# Reshaping a nanobody against natural cytotoxicity triggering receptor 3

The target is natural cytotoxicity triggering receptor 3 from Anura, the frogs and toads. Its site spans strands, loops and a helical stretch, mixing aromatic and charged side chains.

Target sequence: MRGLALLLLLGALRGCLLQNIRVSQIPAVSATEGSTVTLQCHYTLSSTEKGTAGWYRWYRHVLGGPEVSNDSGNFMGRVSRAFQNEFINNRSASIQLHRVQISDTGMFICEVTLEPNPQGHGNGTFLTVTADVTES

Starting binder, a 120-residue nanobody: QVQLQESGGGSVQAGGSLRLSCVASGSDGIILRMDWYRQAPGKQRELVAGIYASGITRYGDFVKGRFTISRDNAKNTVYLQMDSLKPEDTAVYYCAAAVSYISSPPKTYWGHGTQVTVSS

The two are predicted to dock like this:
Amino acid sequence: MRGLALLLLLGALRGCLLQNIRVSQIPAVSATEGSTVTLQCHYTLSSTEKGTAGWYRWYRHVLGGPEVSNDSGNFMGRVSRAFQNEFINNRSASIQLHRVQISDTGMFICEVTLEPNPQGHGNGTFLTVTADVTES
Amino acid sequence: QVQLQESGGGSVQAGGSLRLSCVASGSDGIILRMDWYRQAPGKQRELVAGIYASGITRYGDFVKGRFTISRDNAKNTVYLQMDSLKPEDTAVYYCAAAVSYISSPPKTYWGHGTQVTVSS
């Protein structure tokens, strides 16, 4: 009885903790100056239940750092985002960064939020942008 | 741009009931959540109730089961049923909507508010 009761308690606690999210990013990607690069990000849920709504952010450098946004900042006018149906149905939080510059080189972190929960982030993607090499 | 219009406010005696409505219009984005807030003179604005796109609801601690938020998706309308009203519920009640465009972090839009007055 005592062992069975302990196993049932652990099962109940495990059930509560199964509502987590895992966010996956490609660790590194390279692009030539002026091109378009895809920063891939996908999420999975610890249960089979599909999320109904949410949003995602990309951060420059570190989690909580400058936001990678089409509407403002260093990336204004250069970002394309997955639509809500791709985000919910295909679990994609990928973005495209257009007209990449050498100064775009560095770390990009994906954060996914479903409402009312869960929220998670990836381990980051290091983008390397190199100059266009045209020697022949 | 989202526009929010509250209605249903008014005066009622303690113990009475009111039903507030908020209609959302003009949205090109996805409404992730709709909330009711209230603010009495000299006090901070505080959450009364909210409803997520999933249908999950949340309530401020002071509600204690007296209020119920609900939604009519066909009319883009949320309701706040307020029962067992107390004088301390007197405030301006504001509708708020969190709206996301292209899965971006949401922006919050506010209505103009509707006055609720509960007399003893």

Numbering is sequential along each chain, with no antibody scheme. The binder's CDR1 loop meets target Ala53, Gly54, Trp55, Gln84 and Glu115. CDR2 lies against target Thr52, Glu115 and Pro116, while CDR3 reaches target Trp55 to Arg57, Arg81, Phe83, Gln84 and Phe87.

All structures and outcomes here are computed estimates that only experiments could confirm. Each candidate makes its swaps in the baseline, the best binder so far.

## p.Ser103Asp, p.Ser104Asn, p.Pro105Ile

What happens when three consecutive CDR3 residues change?

Prediction: The candidate comes out far behind. Binder Ser103 originally hydrogen-bonds to target Tyr56, Arg81 and Gln84, and binder Pro105 rests on target Trp55 and Arg57. Burying a charge at 103 may be costly, but the variant has no reliable placement to confirm this.

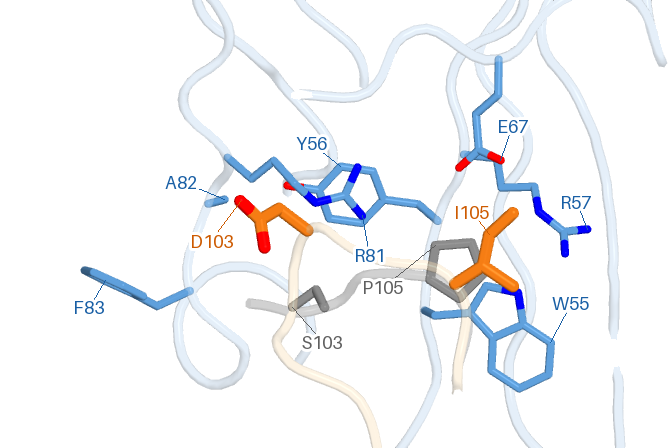
Swaps p.Ser103Asp and p.Pro105Ile are overlaid on the baseline pose near target Trp55, Tyr56 and Arg57, with old side chains gray, new ones orange and target residues blue. Each close-up shows one of several predicted models, with close polar atoms joined by dashes; a bond that most other predictions lack is treated as absent in the text.

## p.Ser54Gly, p.Ser104Gly, p.Pro106Thr

How do two glycines and a threonine fare?

Prediction: They finish far behind. In the baseline, binder Ser54 touches target Thr52 and binder Pro106 leans on target Trp55. The new contacts are uncertain, though adding glycines while removing a proline plausibly loosens the loops.

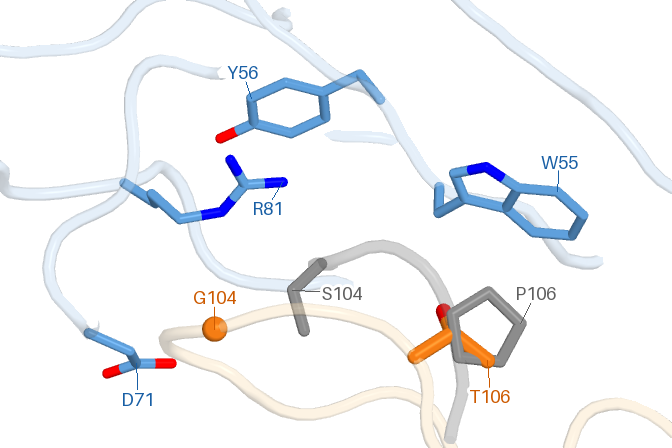
Swaps p.Ser104Gly and p.Pro106Thr are overlaid on the baseline pose near target Trp55, Tyr56 and Arg81.

## p.Ile30Ala, p.Ser103Asn, p.Pro105Ile

What if position 30 shrinks while CDR3 takes asparagine and isoleucine?

Prediction: This combination comes out behind. Binder Ala30 still touches target Gln84, and binder Asn103 trades hydrogen bonds with target Gln84 for bonds to the Ala82 and Phe83 backbone. Binder Ile105 keeps target Trp55 but loses Arg57, and binder Ile102 leaves target Phe83. The lost packing may outweigh the new bonds.

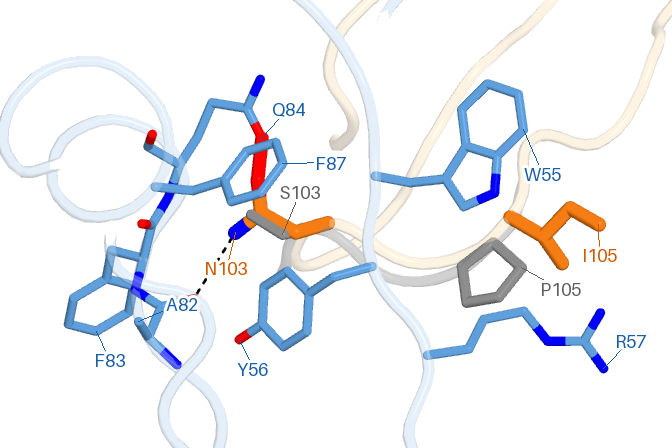
Swaps p.Ser103Asn and p.Pro105Ile appear with target Trp55, Arg57, Ala82 and Phe83.

## p.Tyr52Gly, p.Ile56Leu, p.Ser104Phe

What follows when CDR2 exchanges tyrosine and isoleucine for glycine and leucine, and CDR3 gains a ring?

Prediction: The design falls far behind, with no dependable pose. Binder Tyr52 and Ile56 both rest on target Pro116 in the baseline, and the tyrosine also covers target Glu115. Aromatic rings often stack well on proline, so glycine may remove useful support.

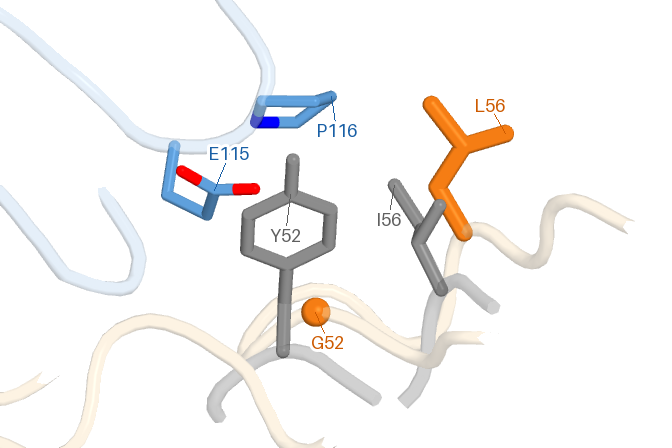
Swaps p.Ile56Leu and p.Tyr52Gly are shown beside target Glu115 and Pro116.

## p.Ser54Gly, p.Ser103Arg, p.Ser104His

How does the site respond when three serines become glycine, arginine and histidine?

Prediction: The candidate trails far behind and cannot be placed with confidence. Binder Ser103 sits closely among target Tyr56, Arg81 and Phe87, where a long, positive arginine could meet crowding and repulsion.

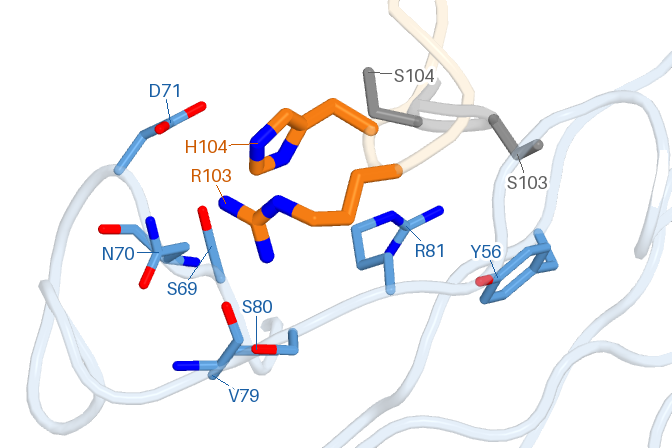
Swaps p.Ser103Arg and p.Ser104His are overlaid on the baseline pose near target Tyr56, Asp71 and Arg81.

## p.Leu32Asn, p.Ile102Phe, p.Pro105Asp

What do polar groups at 32 and 105 do alongside a ring at 102?

Prediction: They put the candidate behind. Binder Asn32 hydrogen-bonds to the target Gly54 backbone, and binder Asp105 forms a salt bridge with target Arg57, but both positions stop packing against target Trp55. Binder Phe102 keeps its backbone bond to target Arg81 but loses the packing there, and binder Ser103 drops its bond to the target Gln84 backbone. Polar groups must shed water to pair up, so they may not repay uncovering the tryptophan.

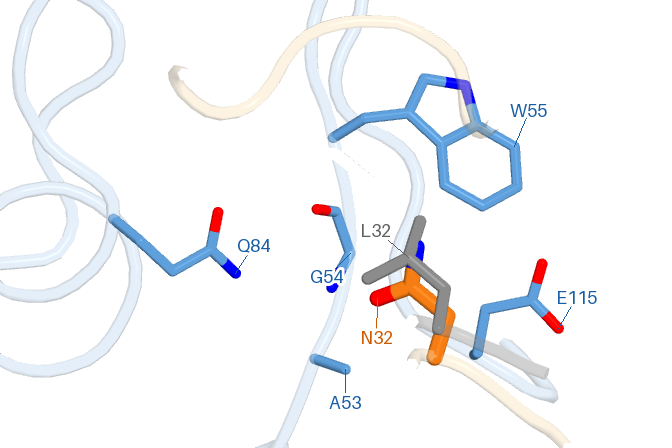
Swap p.Leu32Asn appears with target Ala53, Gly54 and Trp55.

## p.Ile30Trp, p.Ser103Val, p.Ser104Met

What if position 30 grows and two CDR3 serines turn hydrophobic?

Prediction: The candidate comes out far ahead, and all three swaps enter the baseline. Where binder Ile30 touches only target Gln84, tryptophan also reaches target Thr52, Ala53, Phe87 and Ile88.

Binder Val103 gives up serine's hydrogen bonds to target Gln84 but keeps the backbone bonds to target Tyr56 and Arg81. It nestles among target Trp55, Tyr56, Phe83, Gln84 and Phe87, a largely aromatic pocket that seems suited to a compact nonpolar group. Binder Met104 lies against target Arg81, which serine only grazes. Broader packing probably explains the gain, though no single swap can take the credit.

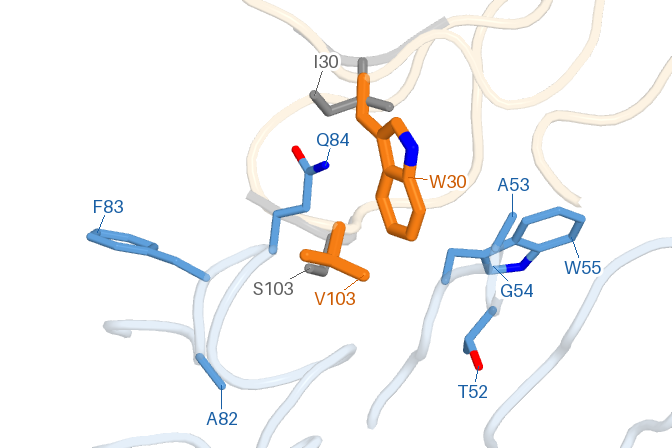
Swaps p.Ser103Val and p.Ile30Trp are shown with target Ala53, Trp55, Phe83 and Gln84.

## p.Trp30Ser, p.Ser54Thr, p.Val103Leu

How does a smaller residue at 30 combine with slightly larger ones at 54 and 103?

Prediction: The result lands far behind, without a trustworthy pose. Serine is unlikely to span target Ala53 and Ile88 as binder Trp30 does, and leucine may overfill valine's pocket.

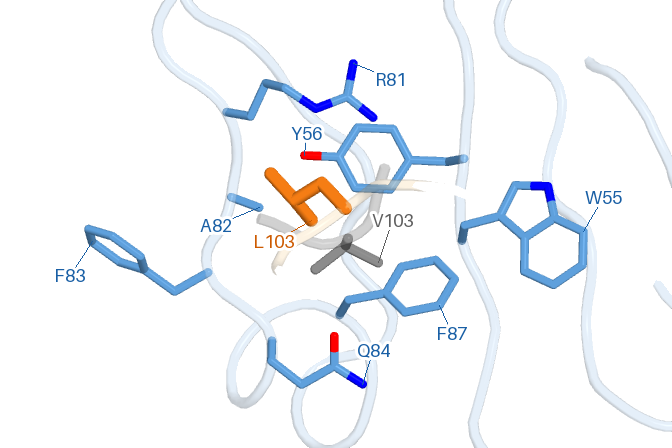
Swap p.Val103Leu appears among target Trp55, Tyr56, Phe83 and Phe87.

## p.Trp30Phe, p.Leu32Tyr, p.Ile102Pro

What comes of two aromatic swaps in CDR1 and a proline in CDR3?

Prediction: This design is far behind, and its placement is unresolved. Binder Leu32 fits against target Ala53, Gly54 and Trp55, where tyrosine may be too bulky. Proline could also distort the backbone through which binder Ile102 bonds to target Arg81.

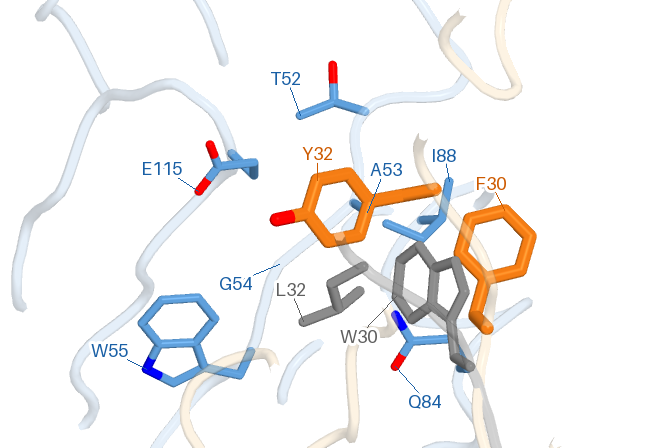
Swaps p.Trp30Phe and p.Leu32Tyr are drawn with target Ala53, Gly54, Trp55 and Ile88.

## p.Trp30Tyr, p.Ser54Asp, p.Pro105Asn

Where does a more polar residue in each loop leave the design?

Prediction: It ends up far behind, with no reliable contacts to inspect. Binder Ser54 grazes target Glu115, which might repel aspartate, and asparagine may not reproduce the fit of binder Pro105 on target Trp55.

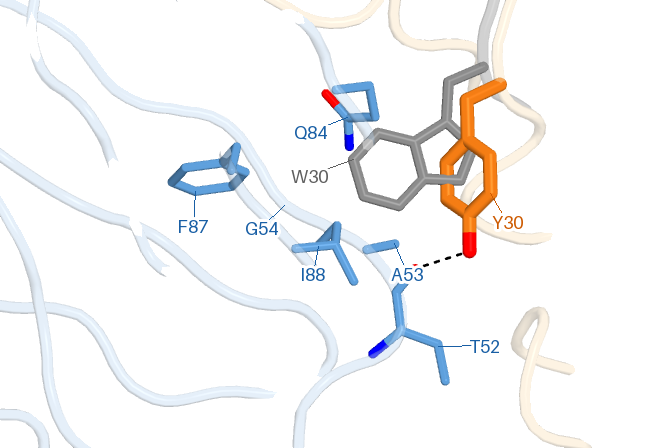
Swap p.Trp30Tyr is shown near target Ala53, Gln84, Phe87 and Ile88.

## p.Trp30Asn, p.Val103Tyr, p.Pro105Gln

What if position 103 becomes aromatic while 30 and 105 take amides?

Prediction: The candidate comes out far behind. Binder Asn30 holds none of tryptophan's contacts. Binder Tyr103 reaches target Ile88 but loses Trp55, Phe83, Gln84 and the Arg81 bond, suggesting that it is too large. Binder Gln105 adds a hydrogen bond to target Arg57, apparently too little to compensate.

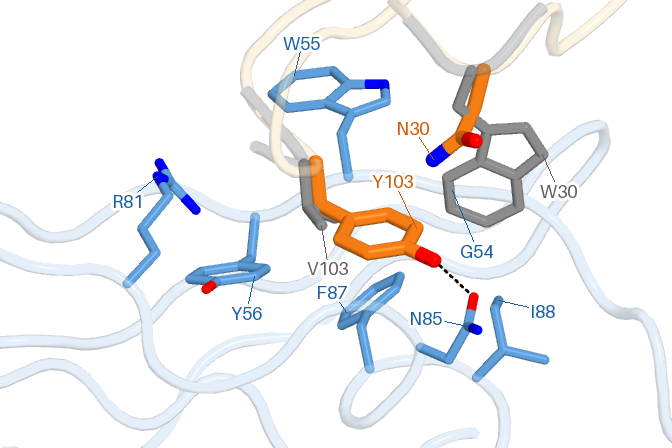
Swaps p.Val103Tyr and p.Trp30Asn appear with target Tyr56, Phe87 and Ile88.

## p.Leu32Thr, p.Arg33Tyr, p.Tyr52Leu

How do threonine and tyrosine in CDR1 fare with leucine in CDR2?

Prediction: Together they fall far behind, and no convincing pose emerges. Tyrosine cannot replace the salt bridge from binder Arg33 to target Glu115. The other swaps may also thin the packing on target Trp55 and Pro116.

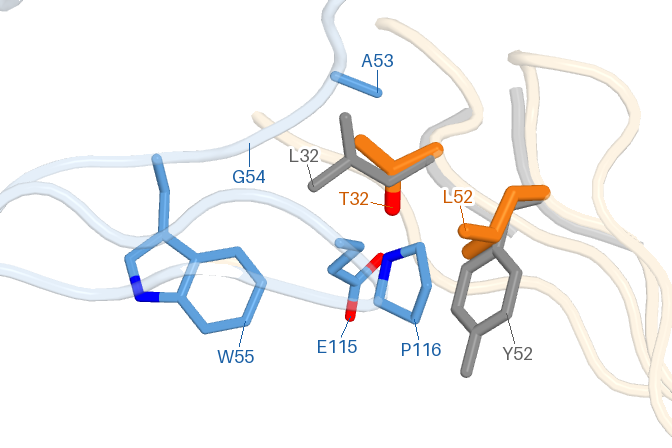
Swaps p.Leu32Thr and p.Tyr52Leu are overlaid on the baseline pose near target Trp55, Glu115 and Pro116.

## p.Trp30Phe, p.Tyr101Phe, p.Ile102Asn

What happens with phenylalanines at 30 and 101 and asparagine at 102?

Prediction: This candidate comes out ahead and becomes the baseline, carrying all three swaps. Binder Phe30 retains target Ala53, Gln84 and Ile88 but releases Thr52 and Phe87. Binder Asn102 keeps only the backbone bond to target Arg81, and position 101 has no stable contact before or after. Elsewhere, binder Leu32 gains target Glu115 while binder Met104 leaves target Arg81. These contacts do not readily explain the gain.

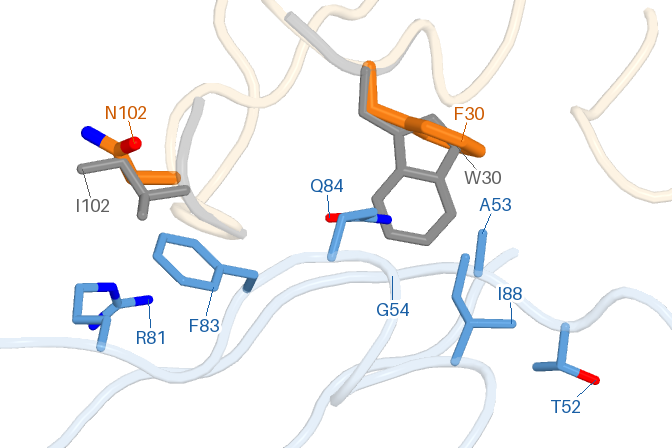
Swaps p.Trp30Phe and p.Ile102Asn are shown with target Ala53, Arg81, Gln84 and Ile88.

## p.Phe30Ser, p.Tyr52Ile, p.Ile56His

What if serine and isoleucine replace two rings, with histidine at 56?

Prediction: The design drops far behind. Binder Ser30 merely brushes target Gln84, binder Ile52 keeps target Pro116 but loses Glu115, and binder His56 makes no lasting contact. Binder Leu32 also loses target Ala53, Gly54 and Glu115, so the disturbance appears to spread.

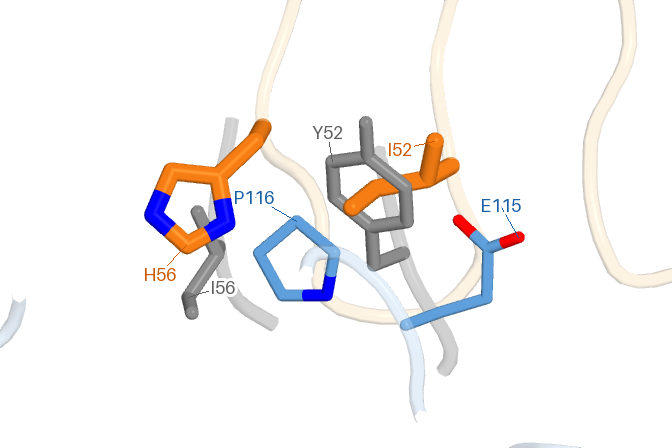
Swaps p.Tyr52Ile and p.Ile56His appear beside target Glu115 and Pro116.

## p.Phe30Tyr, p.Tyr52Met, p.Pro106Val

How does an added hydroxyl at 30 combine with methionine at 52 and valine at 106?

Prediction: The candidate comes out far behind. Yet each position keeps its target partners: Ala53, Gln84 and Ile88 for 30, Glu115 and Pro116 for 52, and Trp55 for 106. The contacts leave this result unexplained.

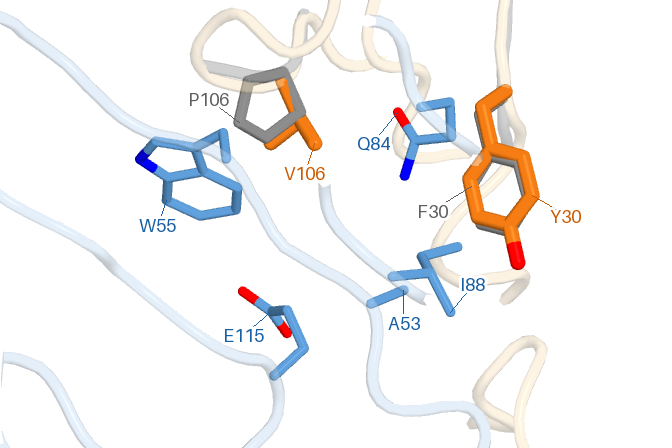
Swaps p.Phe30Tyr and p.Pro106Val are drawn with target Ala53, Trp55, Gln84 and Ile88.

## The resulting design

The best design carries p.Ile30Phe, p.Tyr101Phe, p.Ile102Asn, p.Ser103Val and p.Ser104Met. It comes out far ahead of the start in the prediction, with a confidently modelled interface.

Final sequence: QVQLQESGGGSVQAGGSLRLSCVASGSDGFILRMDWYRQAPGKQRELVAGIYASGITRYGDFVKGRFTISRDNAKNTVYLQMDSLKPEDTAVYYCAAAVSFNVMPPKTYWGHGTQVTVSS

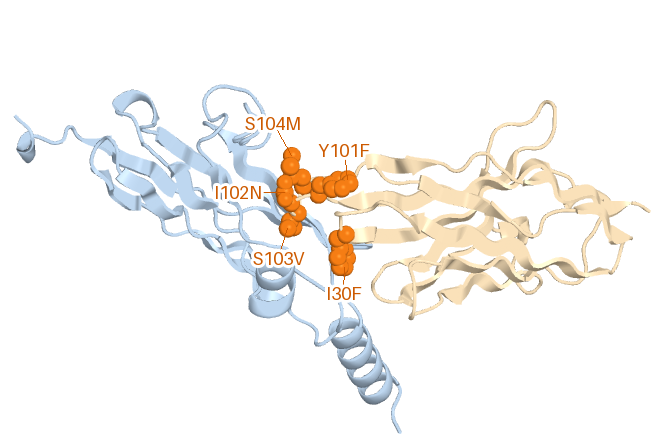
The whole final complex shows the target in pale blue and the binder in pale orange, with side chains that differ from the start as orange spheres.

## What this target wants

Because the swaps come in groups, preferences at single positions remain inferences. The predictions favor phenylalanine or tryptophan at binder position 30, spanning target Ala53, Gln84 and Ile88. They also favor compact, nonpolar valine at 103 in the target's aromatic pocket, with backbone bonds to target Tyr56 and Arg81. Binder position 102 can be polar while keeping its own backbone bond.

Around this core, the leading designs keep binder Leu32, Pro105 and Pro106 on target Trp55, binder Arg33 paired with target Glu115, and binder Tyr52 and Ile56 over target Pro116.

The predictions disfavor combinations that put small or polar residues at 30, put bulky or charged ones at 103, remove the ring at 52, or replace either CDR3 proline. Keeping the nonpolar packing generally fares better than trading it for an extra hydrogen bond or salt bridge.